# Substitutions in a nanobody designed against a Thermotogae DNA-binding protein

The starting design is a nanobody (VHH) modelled against a DNA-binding protein from Thermotogae, possibly a single domain of it. All structures and binding effects described here are computed, and none has been measured.

Target: MIYRETDDILFVRLDNHEDFYESLQKVLVDTGTKSGIVINGIGMLRDFELGWFNIQCTRYEKKRYSMPHELLSLQGNIALKNGEIFIHLHASLAGPSNEAFGGHLFGGAVCNTAEIFILKTPGLSLKRGEGELFNPLI

Starting design: QVQLVESGGGLVQAGGSLRLSCVVSGSISRSYRVGWYRQAPGKQRELVAAIGGGGTTEYVDSVKGRFTISKDNAKKTVYLQMNSLKPEDTADYFCNLFSWTSDEDDVWGQGTQVTVSS

Folding the sequences together gives this model.
């Protein structure tokens, strides 16, 4: 991976075979980024997991995808949960048919590249609060 | 439901070794971190070592070179090998599952006691 930053913007490039969240989390720790907005991300993922929160069951339904897919969009936020960096991201992806689908991104491996831009928001000091079904952003 | 069960604690003389095990049962997310924490009487719980699903490790300075965290994915088990034990390592040891991105996986084990005698 590489990263570069200004006062406000963090650019991250993750490289082929890197674990998406472990590599991204390392960059956030290295740069002291505890609060932010993931503006966008594009590239490819393989061996990734997407989820949909089933309201009836009050849990995520998760599905694994082994084959490489285009990462069409990536958005979300970075906050502290119990003093640890928490990365809440939704993604849209497409396979060979170019049909898009997506959900809560639970992880994956980078295929070829992932190029991610983050707006740092230290003045907001975003945190995850306590909730019944999930820990909301506060 | 994810559950964590620790084992391998006990009484050992200073300079000795123990291996702690944390068995993870249930379905876990693609991205996760398992950490070993310890709490001595009257002290706050502190991180000792952690390992991510991708194999990234982290150690507190006081255990670097003495403790090794590892995992066996087939057995769904995370190990803490503790060598060159000191009386200061005496504590209750807990494993924790944490997800970078999901609230579902913030789970603690019941703990296992480690006592290092002089």
């Amino acid at each position: 991976m590489i990263y570069r930053e200004t006062d406000d913007i963090l650019f991250v490039r993750l490289d082929n075979h890197e674990d998406f969240y472990e590599s991204l989390q390392k960059v956030l720790v290295d740069t002291g980024t505890k609060s932010g907005i993931v503006i966008n991300g594009i590239g490819m993922l393989r061996d990734f997991e997407l989820g949909w929160f089933n309201i009836q069951c009050t849990r995520y339904e998760k599905k694994r995808y082994s084959m490489p897919h285009e990462l069409l969009s990536l958005q979300g936020n970075i906050a502290l949960k119990n003093g640890e960096i928490f990365i809440h991201l939704h993604a849209s992806l497409a396979g060979p048919s170019n049909e898009a689908f997506g959900g809560h991104l639970f992880g994956g491996a980078v295929c070829n590249t992932a190029e991610i831009f983050i707006l740092k928001t230290p003045g907001l000091s975003l945190k995850r609060g306590e909730g019944e079904l999930f820990n909301p952003l506060i | 439901q994810v559950q964590l069960v620790e084992s391998g604690g006990g009484l050992v003389q200073a300079g000795g070794s123990l291996r702690l095990s944390c068995v993870v049962s249930g379905s876990i997310s693609r991205s996760y971190r398992v950490g070993w924490y310890r709490q001595a009487p009257g002290k706050q719980r502190e991180l000792v070592a952690a390992i991510g699903g991708g194999g990234t490790t982290e150690y507190v300075d006081s255990v670097k070179g003495r403790f090794t965290i590892s995992k066996d994915n087939a057995k769904k088990t995370v190990y803490l090998q503790m060598n060159s034990l000191k009386p200061e390592d005496t504590a209750d040891y807990f494993c924790n599952l944490f997800s970078w991105t999901s609230d579902e996986d913030d789970v603690w084990g019941q703990g296992t006691q480690v006592t290092v005698s002089s």

Numbering is sequential along each chain. The nanobody's CDR1 lies near target Asp19 and Phe106, CDR2 meets the helix carrying Glu22, and CDR3 reaches the strands bearing Ile87 and His104. Substitutions are always in the nanobody. Each mutant is built from and compared with the reference, the best design so far.

## 1. W100F

W100F ranks worse than the starting design. In CDR3, Trp100 rests against target Gln25 and pairs its backbone with that of Ile87. The mutant has no reliable pose, so the cause is uncertain, but phenylalanine may miss the indole's size or polar NH.

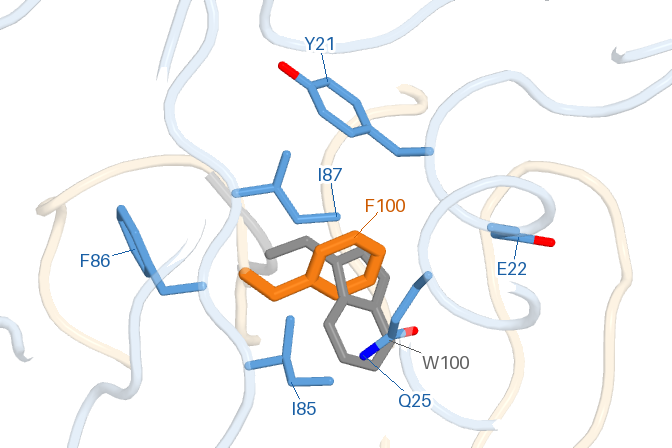
W100F near target Gln25 and Ile87, with the old side chain gray, the new one orange and target residues blue. Throughout, dashed lines are the polar contacts of just the one model drawn; the discussion ignores those that don't recur across predictions.

## 2. F98N

With F98N, predicted binding is reduced. Phe98 in CDR3 lies against target Glu84, which the shorter asparagine may not reach. The complex is too uncertain to confirm this.

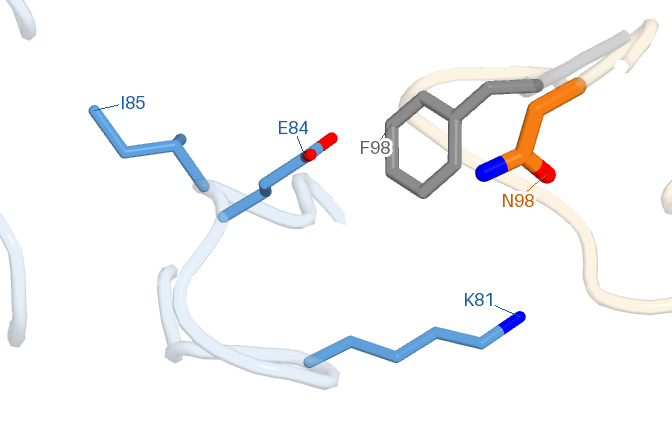
F98N beside target Lys81 and Glu84.

## 3. T101W

T101W is expected to be a much weaker binder. Thr101 in CDR3 fits against target Tyr21 and Phe106 and hydrogen-bonds to Tyr21, His104 and the Ile87 backbone. No dependable pose emerges; an indole probably cannot fit this close, polar site.

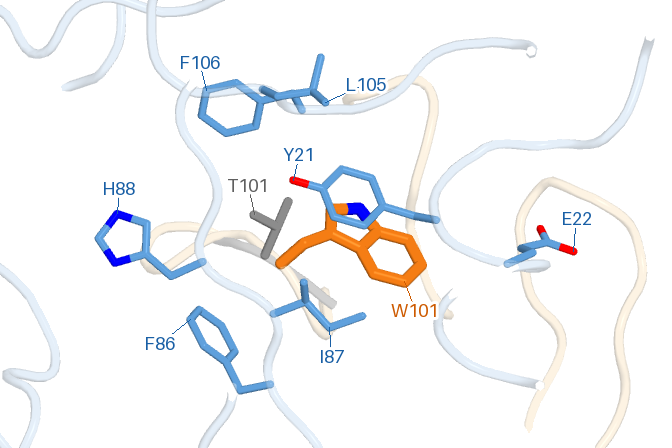
T101W among target Tyr21, Ile87 and Phe106.

## 4. G53L

G53L is predicted to impair binding. Gly53 in CDR2 hydrogen-bonds through its backbone to target Glu22. Leucine could in principle do likewise, and the mutant cannot be placed with confidence, leaving the loss unexplained.

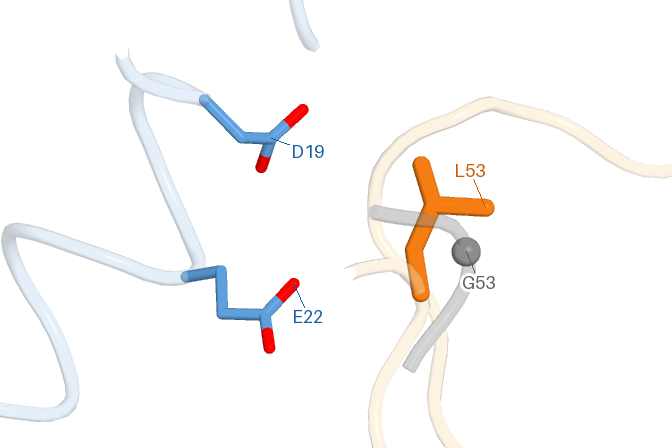
G53L near target Asp19 and Glu22.

## 5. R30W+S31Y+F98Y

Predicted affinity is lower for R30W+S31Y+F98Y. In CDR1, Arg30 forms a salt bridge with target Asp19, while Ser31 contacts Tyr21 and the Phe106 backbone. Two aromatic side chains could crowd this surface, but without a credible pose their effects cannot be separated from that of Tyr98.

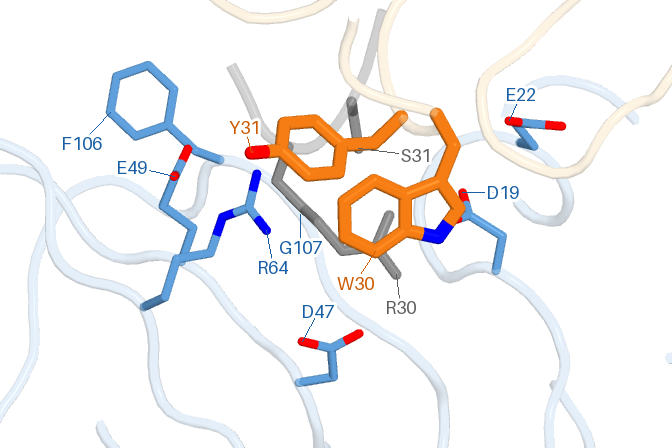
R30W and S31Y near target Asp19 and Phe106, overlaid on the reference pose.

## 6. S31G

S31G ranks better and becomes the reference. Glycine gives up the backbone bond to target Phe106 and only grazes Tyr21, Phe106 and Gly107. Nanobody Tyr32 gains a hydrogen bond to target Lys62, while Arg30 loses its hydrogen bonds to target Asp47 and Glu49. A more flexible CDR1 may settle more comfortably, although the contacts show no obvious net gain.

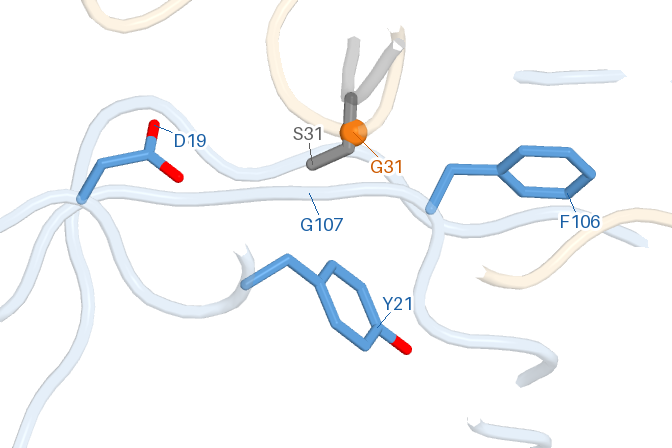
S31G beside target Tyr21, Phe106 and Gly107.

## 7. G53L+T56I+W100Y

Predicted binding is improved by G53L+T56I+W100Y, and all three are carried forward. In CDR2, Ile56 loses threonine's side-chain bond to target Glu22 but keeps the backbone bond and extends its packing to Lys26. Tyr100 retains the pairing with target Ile87 and lies against Tyr21 and Glu22 as well as Gln25. Framework Tyr37 and Leu47 now engage target Glu84.

Broader packing on the helix plausibly helps, though no substitution is isolated. Leu53, unfavorable alone in mutant 4, makes little contact and may merely be tolerated here.

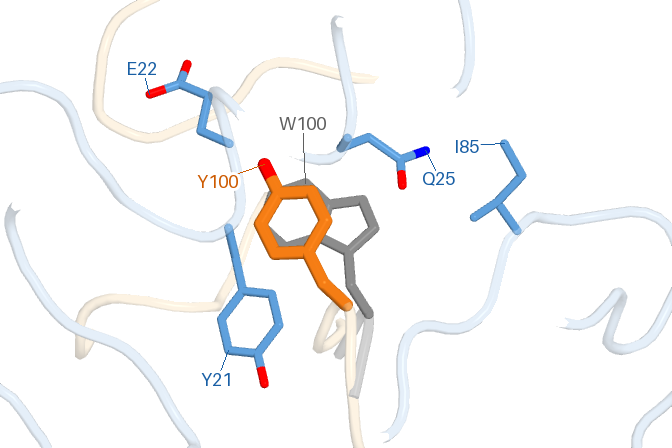
W100Y against target Tyr21, Glu22 and Gln25.

## 8. R30S+G54K+E104Q

R30S+G54K+E104Q is expected to be a stronger binder and replaces the reference. Ser30 trades arginine's salt bridges with target Asp19 and Asp47 for hydrogen bonds to Asp19 and the Gly108 backbone. Lys54 in CDR2 keeps the backbone bond to target Glu22 and adds packing there. Gln104 in CDR3 bonds to the target backbone at Thr58 as well as Tyr60, plausibly because an amide can donate hydrogen bonds where a carboxylate cannot. The individual contributions are unresolved.

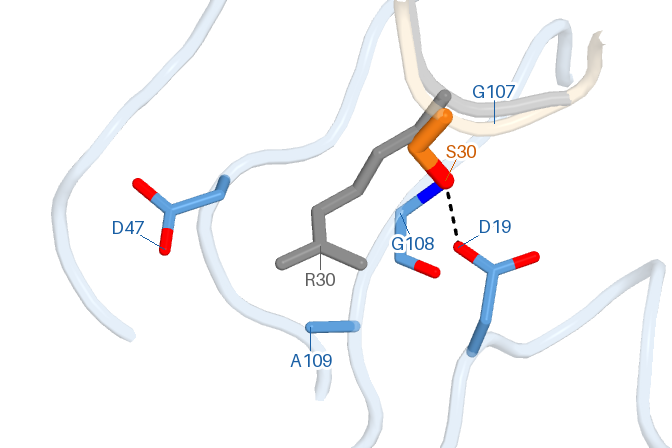
R30S near target Asp19, Asp47 and Gly108.

## 9. S102K

Predicted affinity is much lower with S102K. Like serine, lysine at this CDR3 position touches target Phe106, but it also brings a positive charge close to Lys62. Nanobody Thr101 and Gln104 lose hydrogen bonds to target Tyr21 and Thr58, respectively, suggesting that repulsion or added bulk unsettles the loop.

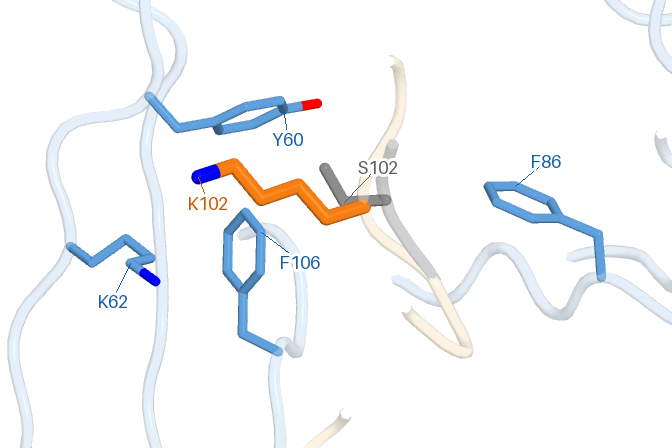
S102K near target Lys62 and Phe106.

## 10. F98R

F98R is predicted to improve binding and is retained. Phe98 has only marginal contact with target Glu84 in the reference, whereas Arg98 forms a salt bridge with it, and nanobody Arg33 gains one too. A long, positive side chain appears to suit this carboxylate.

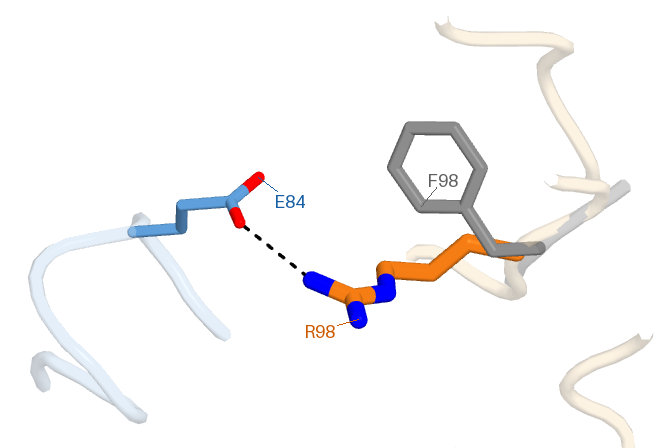
F98R beside target Glu84.

## 11. T101S

With T101S, predicted binding is essentially unchanged, and Thr101 stays. Serine keeps the packing on target Tyr21 and its own backbone bond to His104. It loses threonine's other contacts but bonds to the target Leu105 backbone, so either small hydroxyl residue seems to serve.

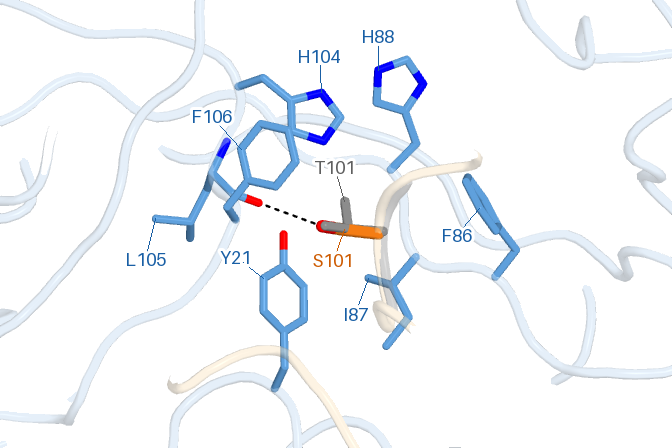
T101S among target Tyr21, His104 and Leu105.

## 12. G31D+I56K+S102Y

G31D+I56K+S102Y ranks far worse. The mutant yields no trustworthy pose, so explanations are tentative. Asp31 could be repelled by target Asp19, Lys56 by target Lys26, and Tyr102 may be too large for the space beside target Phe106.

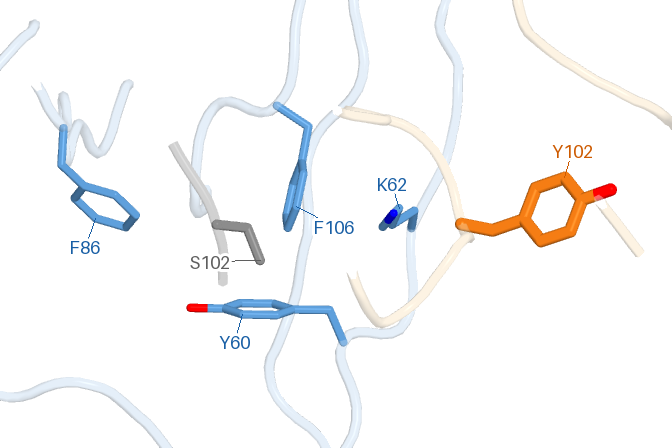
S102Y near target Lys62 and Phe106, overlaid on the reference pose.

## 13. G52L+L53R+R98F

Predicted binding is sharply reduced for G52L+L53R+R98F. Phe98 cannot form arginine's salt bridge with target Glu84, and the larger residues at 52 and 53 may distort CDR2 where its backbone meets target Glu22. The binding mode is unresolved, and the loss cannot be apportioned.

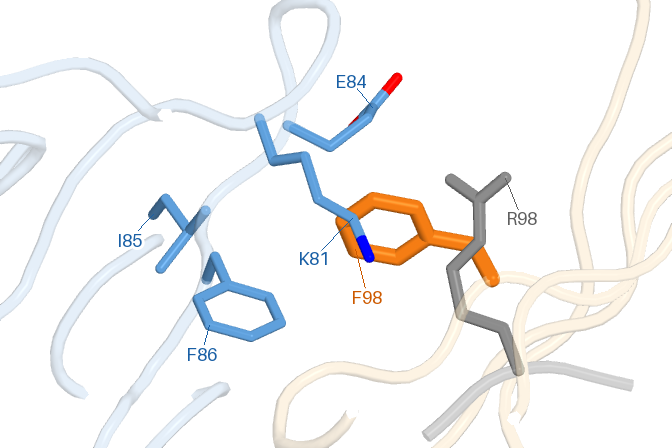
R98F near target Lys81 and Glu84.

## 14. S30Q+D105R+D106I

S30Q+D105R+D106I is predicted to impair binding severely. Gln30 still touches target Gly108 but lacks serine's hydrogen bonds. In CDR3, Arg105 replaces aspartate's salt bridge to target Lys62 with a like-charge approach, and Gln104 loses its bond to the target Tyr60 backbone. Neither residue at 106 makes lasting contact, so the other two substitutions are the likelier causes.

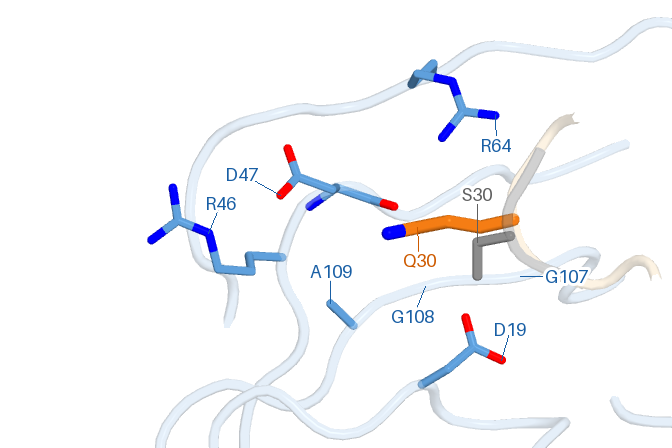
S30Q near target Asp19, Gly107 and Gly108.

## 15. R98G+T101D+Q104E

R98G+T101D+Q104E ranks far worse. Gly98 removes a salt bridge to target Glu84, Asp101 introduces charge at the site between target Tyr21 and Phe106, and Glu104 gives up the amide donor. Any of these could contribute, and no convincing complex is available to distinguish them.

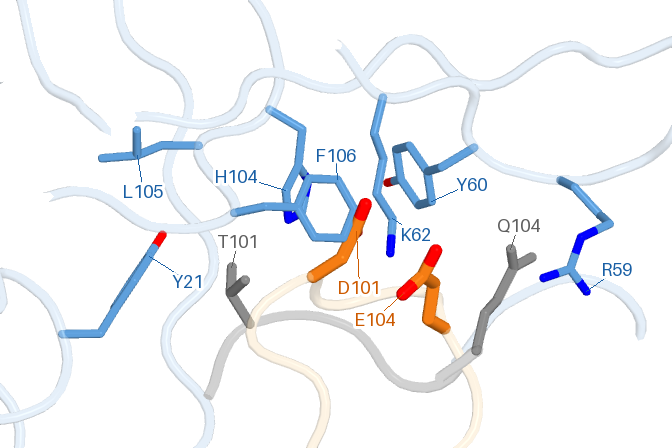
T101D and Q104E near target Tyr21, Tyr60 and His104, overlaid on the reference pose.

## Final design and what the predictions favor

The best design is mutant 10, which carries R30S+S31G+G53L+G54K+T56I+F98R+W100Y+E104Q. It ranks far better than the start, and its interface is predicted with confidence.

Final design: QVQLVESGGGLVQAGGSLRLSCVVSGSISSGYRVGWYRQAPGKQRELVAAIGLKGITEYVDSVKGRFTISKDNAKKTVYLQMNSLKPEDTADYFCNLRSYTSDQDDVWGQGTQVTVSS

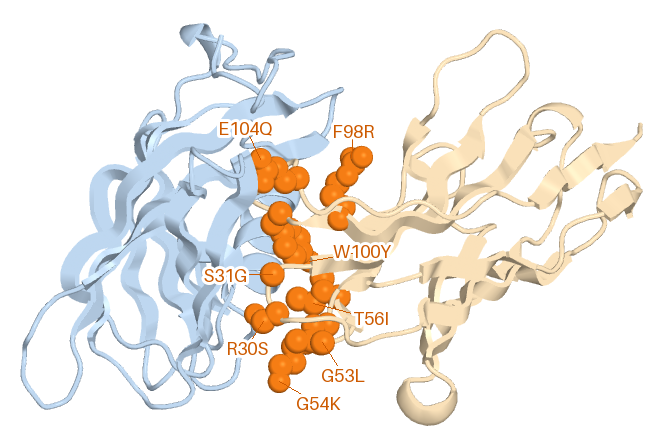
The final complex, with the target pale blue, the nanobody pale orange and side chains that differ from the start as orange spheres.

In CDR3, the predictions favor arginine at 98 facing target Glu84, alongside nanobody Arg33 and Tyr37, and threonine or serine at 101 against target Tyr21. Serine at 102 and aspartate at 105 suit the surroundings of target Lys62. CDR1 does better with glycine at 31, and CDR2 holds target Glu22 through backbone hydrogen bonds. Tyr100 and Ile56 on the target helix, Lys54 at Glu22, and the hydrogen-bonding Ser30 and Gln104 are supported only in combination.

The predictions disfavor bulk at 101, phenylalanine in place of tryptophan at 100, short side chains at 98, and positive charge near target Lys62 from position 102 or, probably, 105.